User: An aspartate on one of the target's helices lies right against the loops of a nanobody binder. The target is a LysR family helix-turn-helix regulatory protein from Microbacterium.

Target sequence: MVDLGVLKTFIAVIDTGSVVAAARERGYSPAAVSRQMAWLQRRLDVRFFEPAGRSIRPTTDALEFALRARELVDEVDRFERYSRRFSAARDRA

Starting nanobody: QVQLVESGGGLVQPGRSLRLSCAASGYISGIPLTAWYRQAPGKQRELVASIWGNGDIVYADSVKGRFTISRDNGKNTVYLQMNSLKPEDTAVYYCNVQSGLYWGQGTQVTVSS

Here is the predicted structure of the unmutated complex.
Amino acid sequence: MVDLGVLKTFIAVIDTGSVVAAARERGYSPAAVSRQMAWLQRRLDVRFFEPAGRSIRPTTDALEFALRARELVDEVDRFERYSRRFSAARDRA
Amino acid sequence: QVQLVESGGGLVQPGRSLRLSCAASGYISGIPLTAWYRQAPGKQRELVASIWGNGDIVYADSVKGRFTISRDNGKNTVYLQMNSLKPEDTAVYYCNVQSGLYWGQGTQVTVSS
């Protein structure tokens, strides 16, 4: 099962173009980010990143996947807000 | 909040060129991933070209050699130079910043005889 935290880290890598910058944003070490990206690619059997000199470059699959991943993350956030309202409404009873 | 404004679209004959601009306003930390997508009627939105903060560029196979993405230092603007336009390039072109987070309203490109 794909982990929501790993998806958020993936989005951060894609958006910043940097494992180091994504690590800073997510509160992980660069090594932890790299492990999450390796796990995700292995889990899905899809290549998201290619070497590009001393850096990395996203594949077209990575850019497509990131769009859908952001939709999911946003929907989870919306559901969490609904859940808090659901609970709050019942506490008043 | 980031606002994106696309410009440069229009109606042109096959073989001609257009240059699209995507001007960003508002605060964005760092130099963000910026991409051009396009959507033709009845089709799914597809990637055209992207430029990462580090300057690395990706093109869709269908536009390689004809389209060039570039970034203007200090103007918060990304360009798409479209040469040798074909009828198949007809679509609404959208600018995206940060993997679907911010979208422009789109600019129409029509290539027709």

How do they meet?

Advisor: All structures and binding outcomes here are computed, not measured, and numbering is sequential along each chain, without an antibody scheme. That aspartate, the target's Asp15, touches the binder's Leu33 in CDR1 and Gln98 and Ser99 in CDR3. The binder's Trp52 in CDR2 lies against the target's Ile14, Gly17 and Pro58, while its framework meets a target helix at Leu63 and Leu67.

User: Is binding lower or higher after P32K+V58I?

Advisor: Higher, by prediction, so this becomes the working design. In CDR1, Pro32 only brushes the target's Asp15, whereas lysine forms a salt bridge with Glu25. In CDR2, Ile58 trades valine's contact with the target's Pro58 for light touches on Arg57, Pro58, Thr60 and Leu63. The charge pair may help, but neither mutation is tested alone.

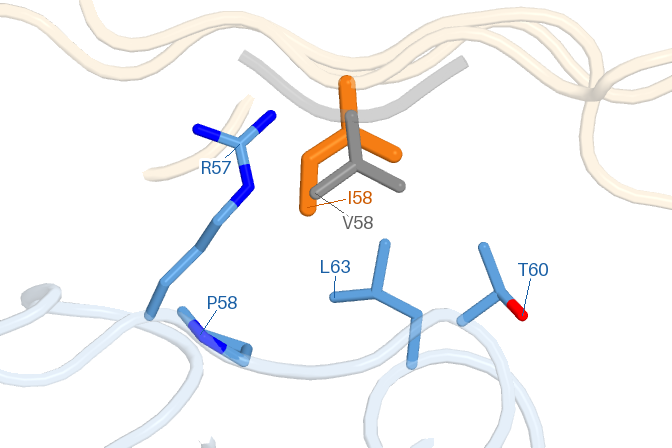
V58I near the target's Arg57, Pro58, Thr60 and Leu63, with the old side chain gray, the new one orange and target residues blue. These views use one predicted model apiece and draw its polar contacts as dashes; the text counts only contacts that most of the models share.

User: Compare the S99D variant with the working design: which binds more tightly?

Advisor: The working design, by a wide predicted margin, so it stays. Ser99 hydrogen-bonds to the target's Asp15 and, through its backbone, to Arg70. The variant has no reliable modelled pose, though an acid beside Asp15 would plausibly be repelled.

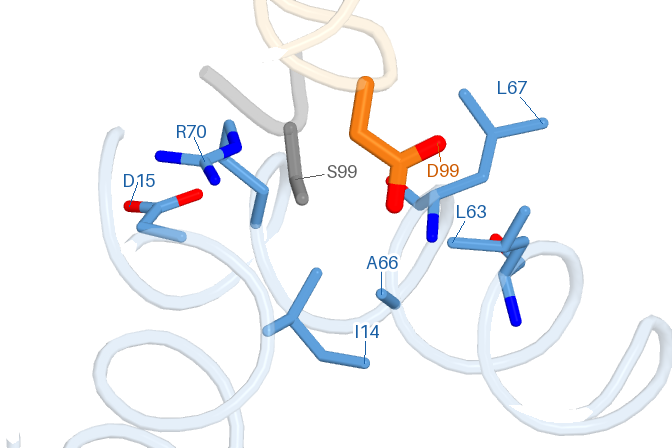
S99D with the target's Asp15, Ala66 and Arg70.

User: Explain what Q98N does to binding.

Advisor: It greatly enhances predicted binding and is carried forward. Gln98 rests against the target's Asp15; the shorter asparagine gives that up and makes a backbone hydrogen bond to Arg70. The binder's Lys32 now touches Asp15, and Leu33 regains contact with Ile14 while losing a backbone bond to Asp15. The shorter side chain may let both loops settle better.

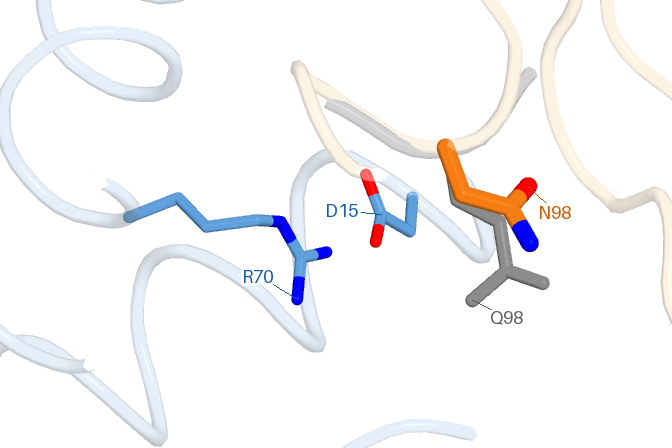
Q98N with the target's Asp15 and Arg70.

User: Does S50Y+N96I weaken the interaction?

Advisor: Yes, the predicted interaction weakens sharply, and both are dropped. In CDR2, tyrosine presses on the target's Leu63, which Ser50 only grazes. In CDR3, isoleucine loses Asn96's faint touch on Leu67. The binder's Lys32 also loses its salt bridge. Added bulk may shift the binder, but either mutation could be responsible.

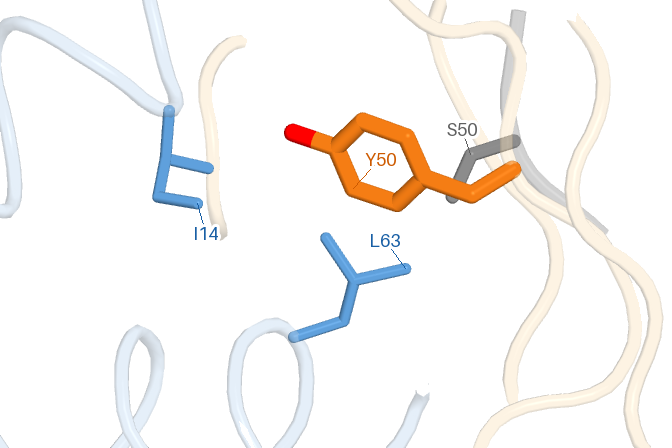
S50Y with the target's Ile14 and Leu63.

User: Is binding lower or higher after I57V?

Advisor: Neither; it is predicted to be essentially the same, so Ile57 stays. Both side chains at this CDR2 position only skim the target's Arg57, so losing a methyl group probably matters little.

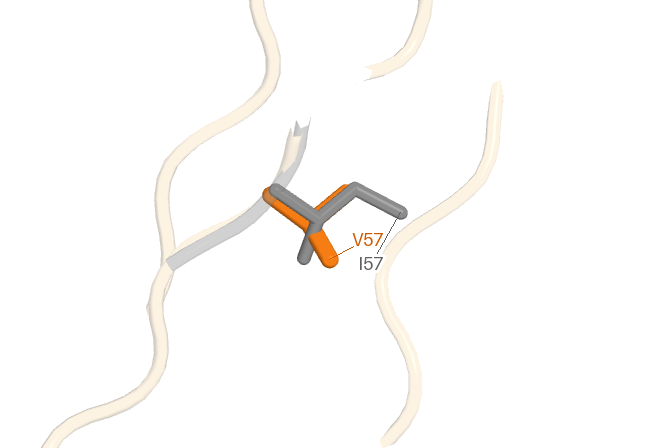
I57V, with no target residue close enough to be drawn.

User: Which binds more tightly, the G100W variant or the working design?

Advisor: The working design is predicted to be far tighter and is kept. Gly100 in CDR3 sits just within reach of the target's Leu67 and Arg70. Tryptophan yields no dependable pose; the loop may lack room for it or need glycine's flexibility.

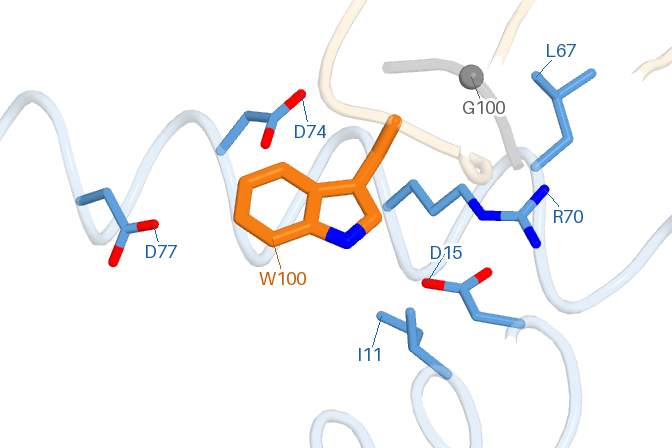
G100W with the target's Asp15, Leu67, Arg70 and Asp74.

User: What does L101K do?

Advisor: It leaves predicted binding about unchanged and is not adopted. Leu101 in CDR3 lies along the target's Arg70. Lysine keeps that contact, apparently tolerating the nearby positive charge.

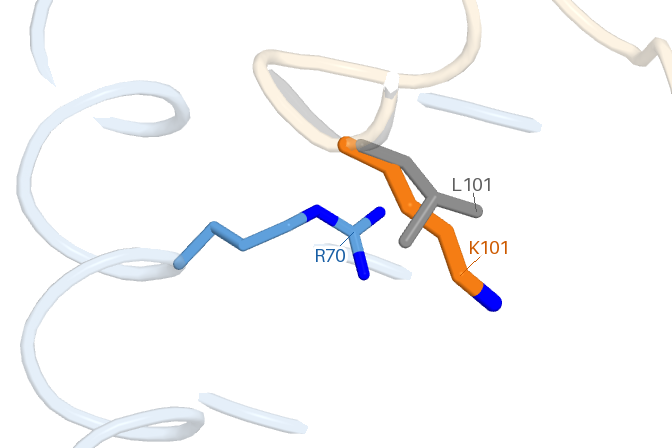
L101K beside the target's Arg70.

User: Does L101E weaken the interaction?

Advisor: No, the modelled interaction is essentially unaffected, and leucine stays. Glutamate also rests on the target's Arg70, without forming a salt bridge. Since neither charge matters much, the contact probably depends on the side chain's carbon stem.

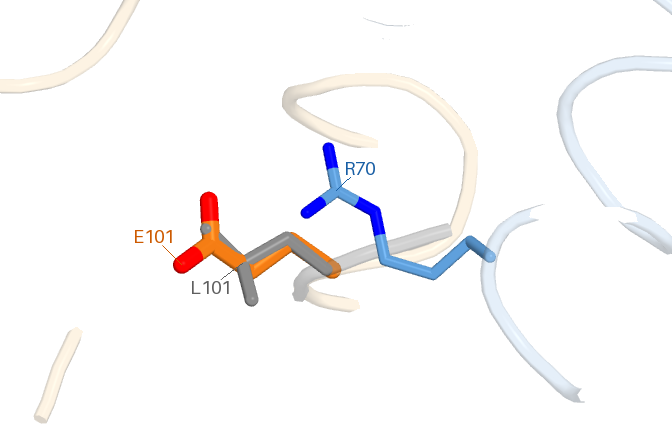
L101E beside the target's Arg70.

User: Is binding lower or higher after S50G?

Advisor: Predicted binding is higher, and Gly50 joins the working design. Serine's slight touch on the target's Leu63 disappears, but the binder's Leu33 now reaches Leu63, and its Ile58 shifts from the target's Arg57 and Pro58 to Thr59 and Thr60. Removing the side chain may let its neighbors close in.

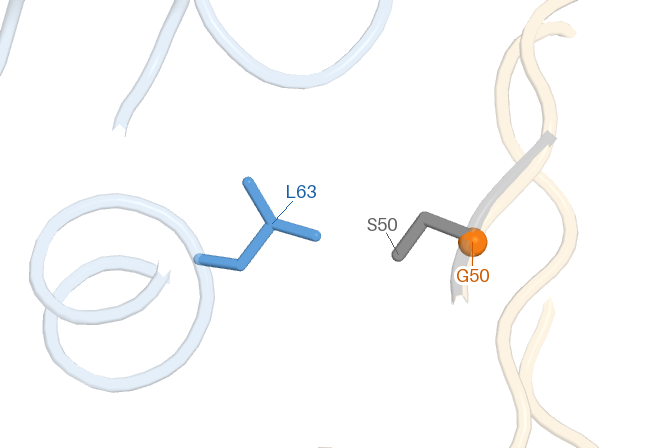
S50G near the target's Leu63.

User: How does N98S+S99D compare with the working design?

Advisor: The working design is expected to bind far more tightly, so neither is kept. Ser98 retains the backbone bond to the target's Arg70 and adds a hydrogen bond to Asp15. Asp99, however, loses serine's bonds and puts negative charge near Asp15. It is the likelier cause, given how S99D fares alone.

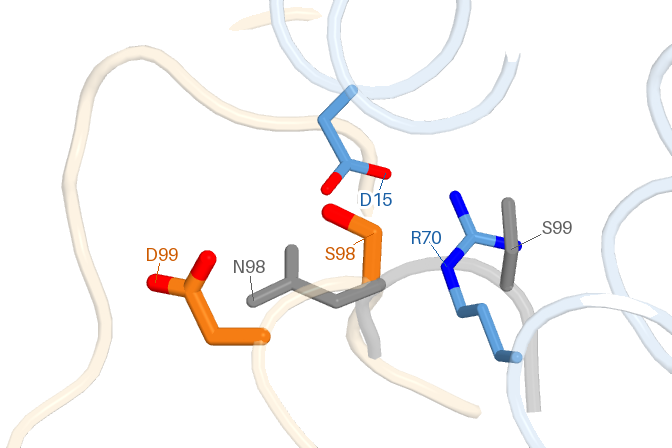
N98S+S99D with the target's Asp15 and Arg70, the old binder laid onto the new pose.

User: Explain what L33F does.

Advisor: It impairs predicted binding and is set aside. Leu33 fits against the target's Ile14, Asp15 and Leu63; phenylalanine loses Ile14. In the binder's framework, Tyr37 and Leu47 also lose hydrogen bonds to the target's Leu63 and Glu64, suggesting that the ring nudges the binder out of place.

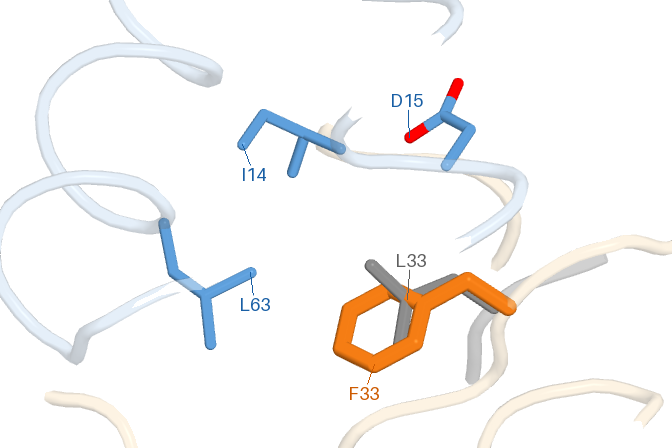
L33F with the target's Ile14, Asp15 and Leu63.

User: Does I58L weaken the interaction?

Advisor: No, it is essentially unaffected in the prediction, and Ile58 remains. Leucine loses the target's Thr59 but still covers Thr60 and Leu63, which seems enough for a similarly sized hydrophobic side chain.

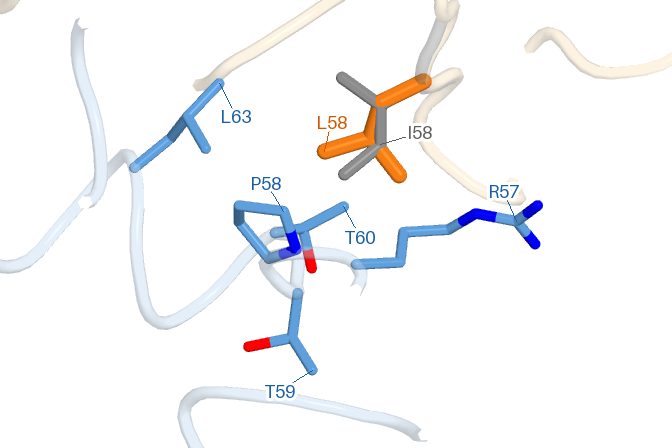
I58L with the target's Thr59, Thr60 and Leu63.

User: Is binding lower or higher after Y59M?

Advisor: Neither; computed binding is about the same, so Tyr59 stays. Both residues at this CDR2 position make only glancing contact with the target's Thr60.

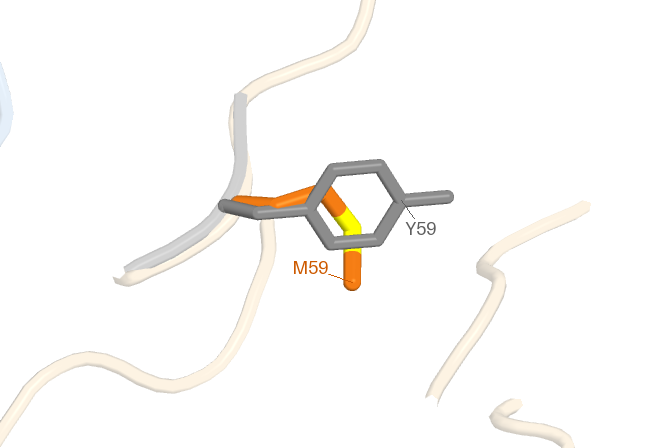
Y59M, with no target residue near enough to be drawn.

User: Which is tighter, W52Y+L101E or the working design?

Advisor: The working design, by prediction, and it stands. Trp52 hydrogen-bonds to the target's backbone at Ile14 and Asp15 and touches Thr16, Gly17, Pro58 and Leu63. Tyrosine keeps the Ile14 bond but loses the Asp15 bond and no longer reaches Pro58 or Leu63. Glu101 still lies on Arg70 and makes little difference alone in the earlier variant, which points to the smaller ring.

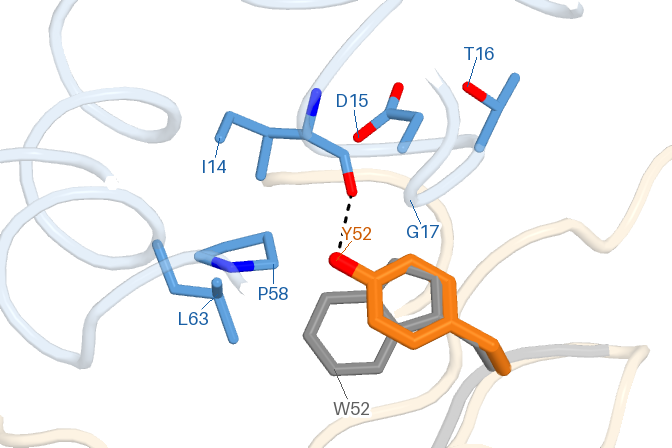
W52Y with the target's Ile14, Asp15, Gly17, Pro58 and Leu63.

User: What does L33K+G100E do?

Advisor: It severely impairs predicted binding, and neither is adopted. Lys33 keeps leucine's contacts and adds a salt bridge to the target's Asp15, while Glu100, like glycine, only grazes Leu67 and Arg70. The binder's Asn98 loses its bond to Arg70, and Ile58 leaves Leu63. Burying lysine or replacing glycine could each be costly; this pair cannot separate them.

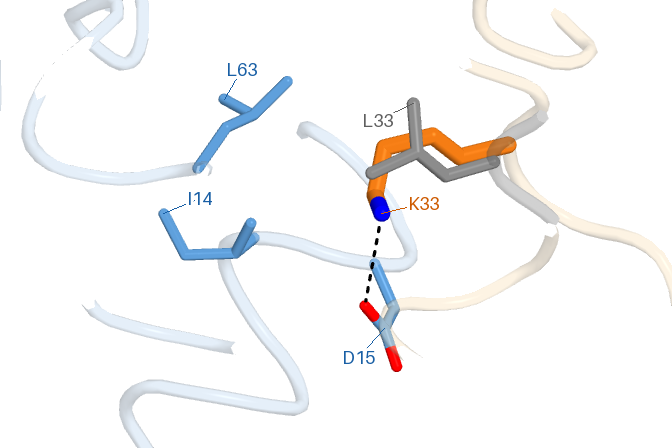
L33K with the target's Ile14, Asp15 and Leu63.

User: Does S99D weaken the interaction now that Asn98 and Gly50 are present?

Advisor: Yes, predicted binding falls steeply, so Ser99 stays. Aspartate keeps the contact with the target's Ala66 and the backbone bond to Arg70, and even bonds to Asp15's backbone. But its charge sits close to Asp15's own, and that repulsion probably outweighs the contacts.

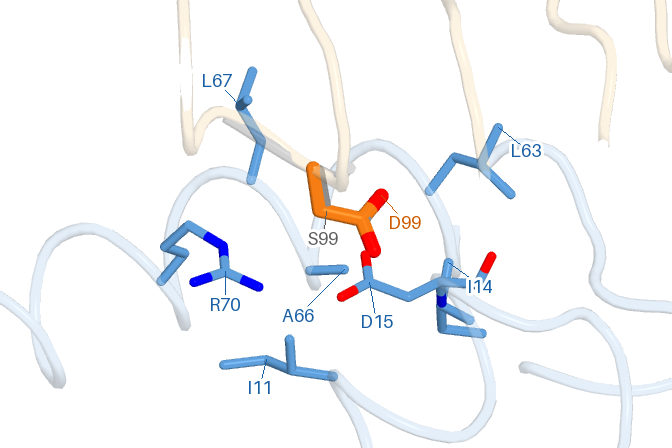
S99D with the target's Ile14, Asp15, Ala66 and Arg70.

User: Is binding lower or higher after I58F?

Advisor: Lower, by prediction, so Ile58 is retained. Like leucine, phenylalanine touches the target's Thr60 and Leu63 and loses Thr59. Here, though, the binder's Leu33 also loses Ile14 and Leu63, suggesting that the ring disturbs neighboring packing.

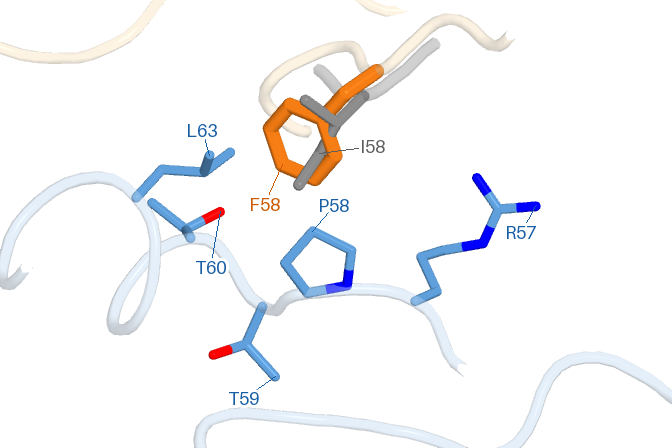
I58F with the target's Thr59, Thr60 and Leu63.

User: Which is tighter, the W52V variant or the working design?

Advisor: The working design is predicted to be tighter and is kept. Of tryptophan's contacts, valine retains only the target's Gly17, and it has no side-chain donor for hydrogen bonds. New backbone bonds from the binder's Leu33 and Gly53 to Asp15 apparently cannot compensate.

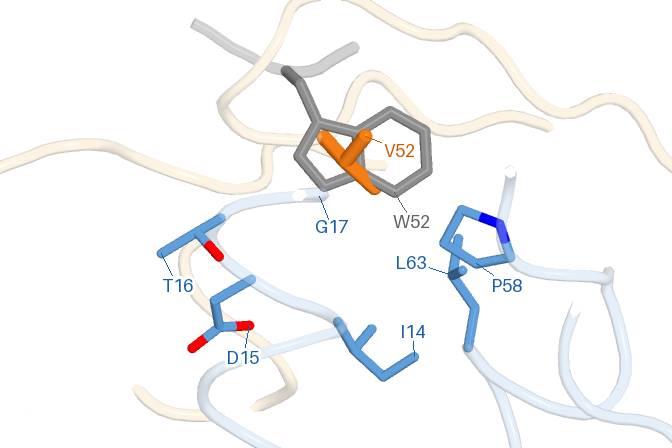
W52V with the target's Ile14, Asp15, Gly17, Pro58 and Leu63.

User: Which design is best overall?

Advisor: The one carrying P32K+S50G+V58I+Q98N. It is predicted to bind far better than the start, with a confidently modelled interface.

Final sequence: QVQLVESGGGLVQPGRSLRLSCAASGYISGIKLTAWYRQAPGKQRELVAGIWGNGDIIYADSVKGRFTISRDNGKNTVYLQMNSLKPEDTAVYYCNVNSGLYWGQGTQVTVSS

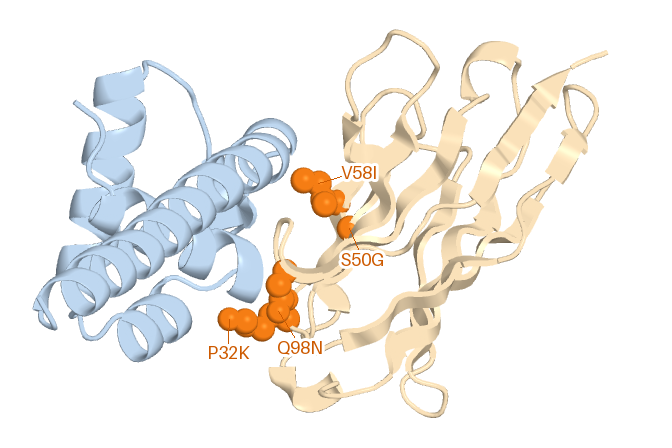
The final complex, with the target pale blue, the binder pale orange and side chains that differ from the start as orange spheres.

User: What does this target want from a binder?

Advisor: The predictions favor neutral hydrogen-bonding partners around the target's Asp15 and Arg70: the binder's Ser99, Asn98 and Trp52, whose large ring also spans the surface from Thr16 to Leu63. Around the target's Leu63, they favor medium aliphatic side chains, leucine at binder position 33 and isoleucine or leucine at 58, with glycine at 50 apparently leaving room. The binder's Lys32 pairs with the target's Glu25, though its own contribution is unresolved. Framework residues Tyr37, Leu47 and Trp103 cover the helix from Thr60 to Leu67 and are never varied.

Binder positions 57, 59 and 101 tolerate the changes tried. The predictions argue against aspartate at 99, phenylalanine at 33 or 58, a smaller residue at 52, and replacing Gly100 with anything bulky.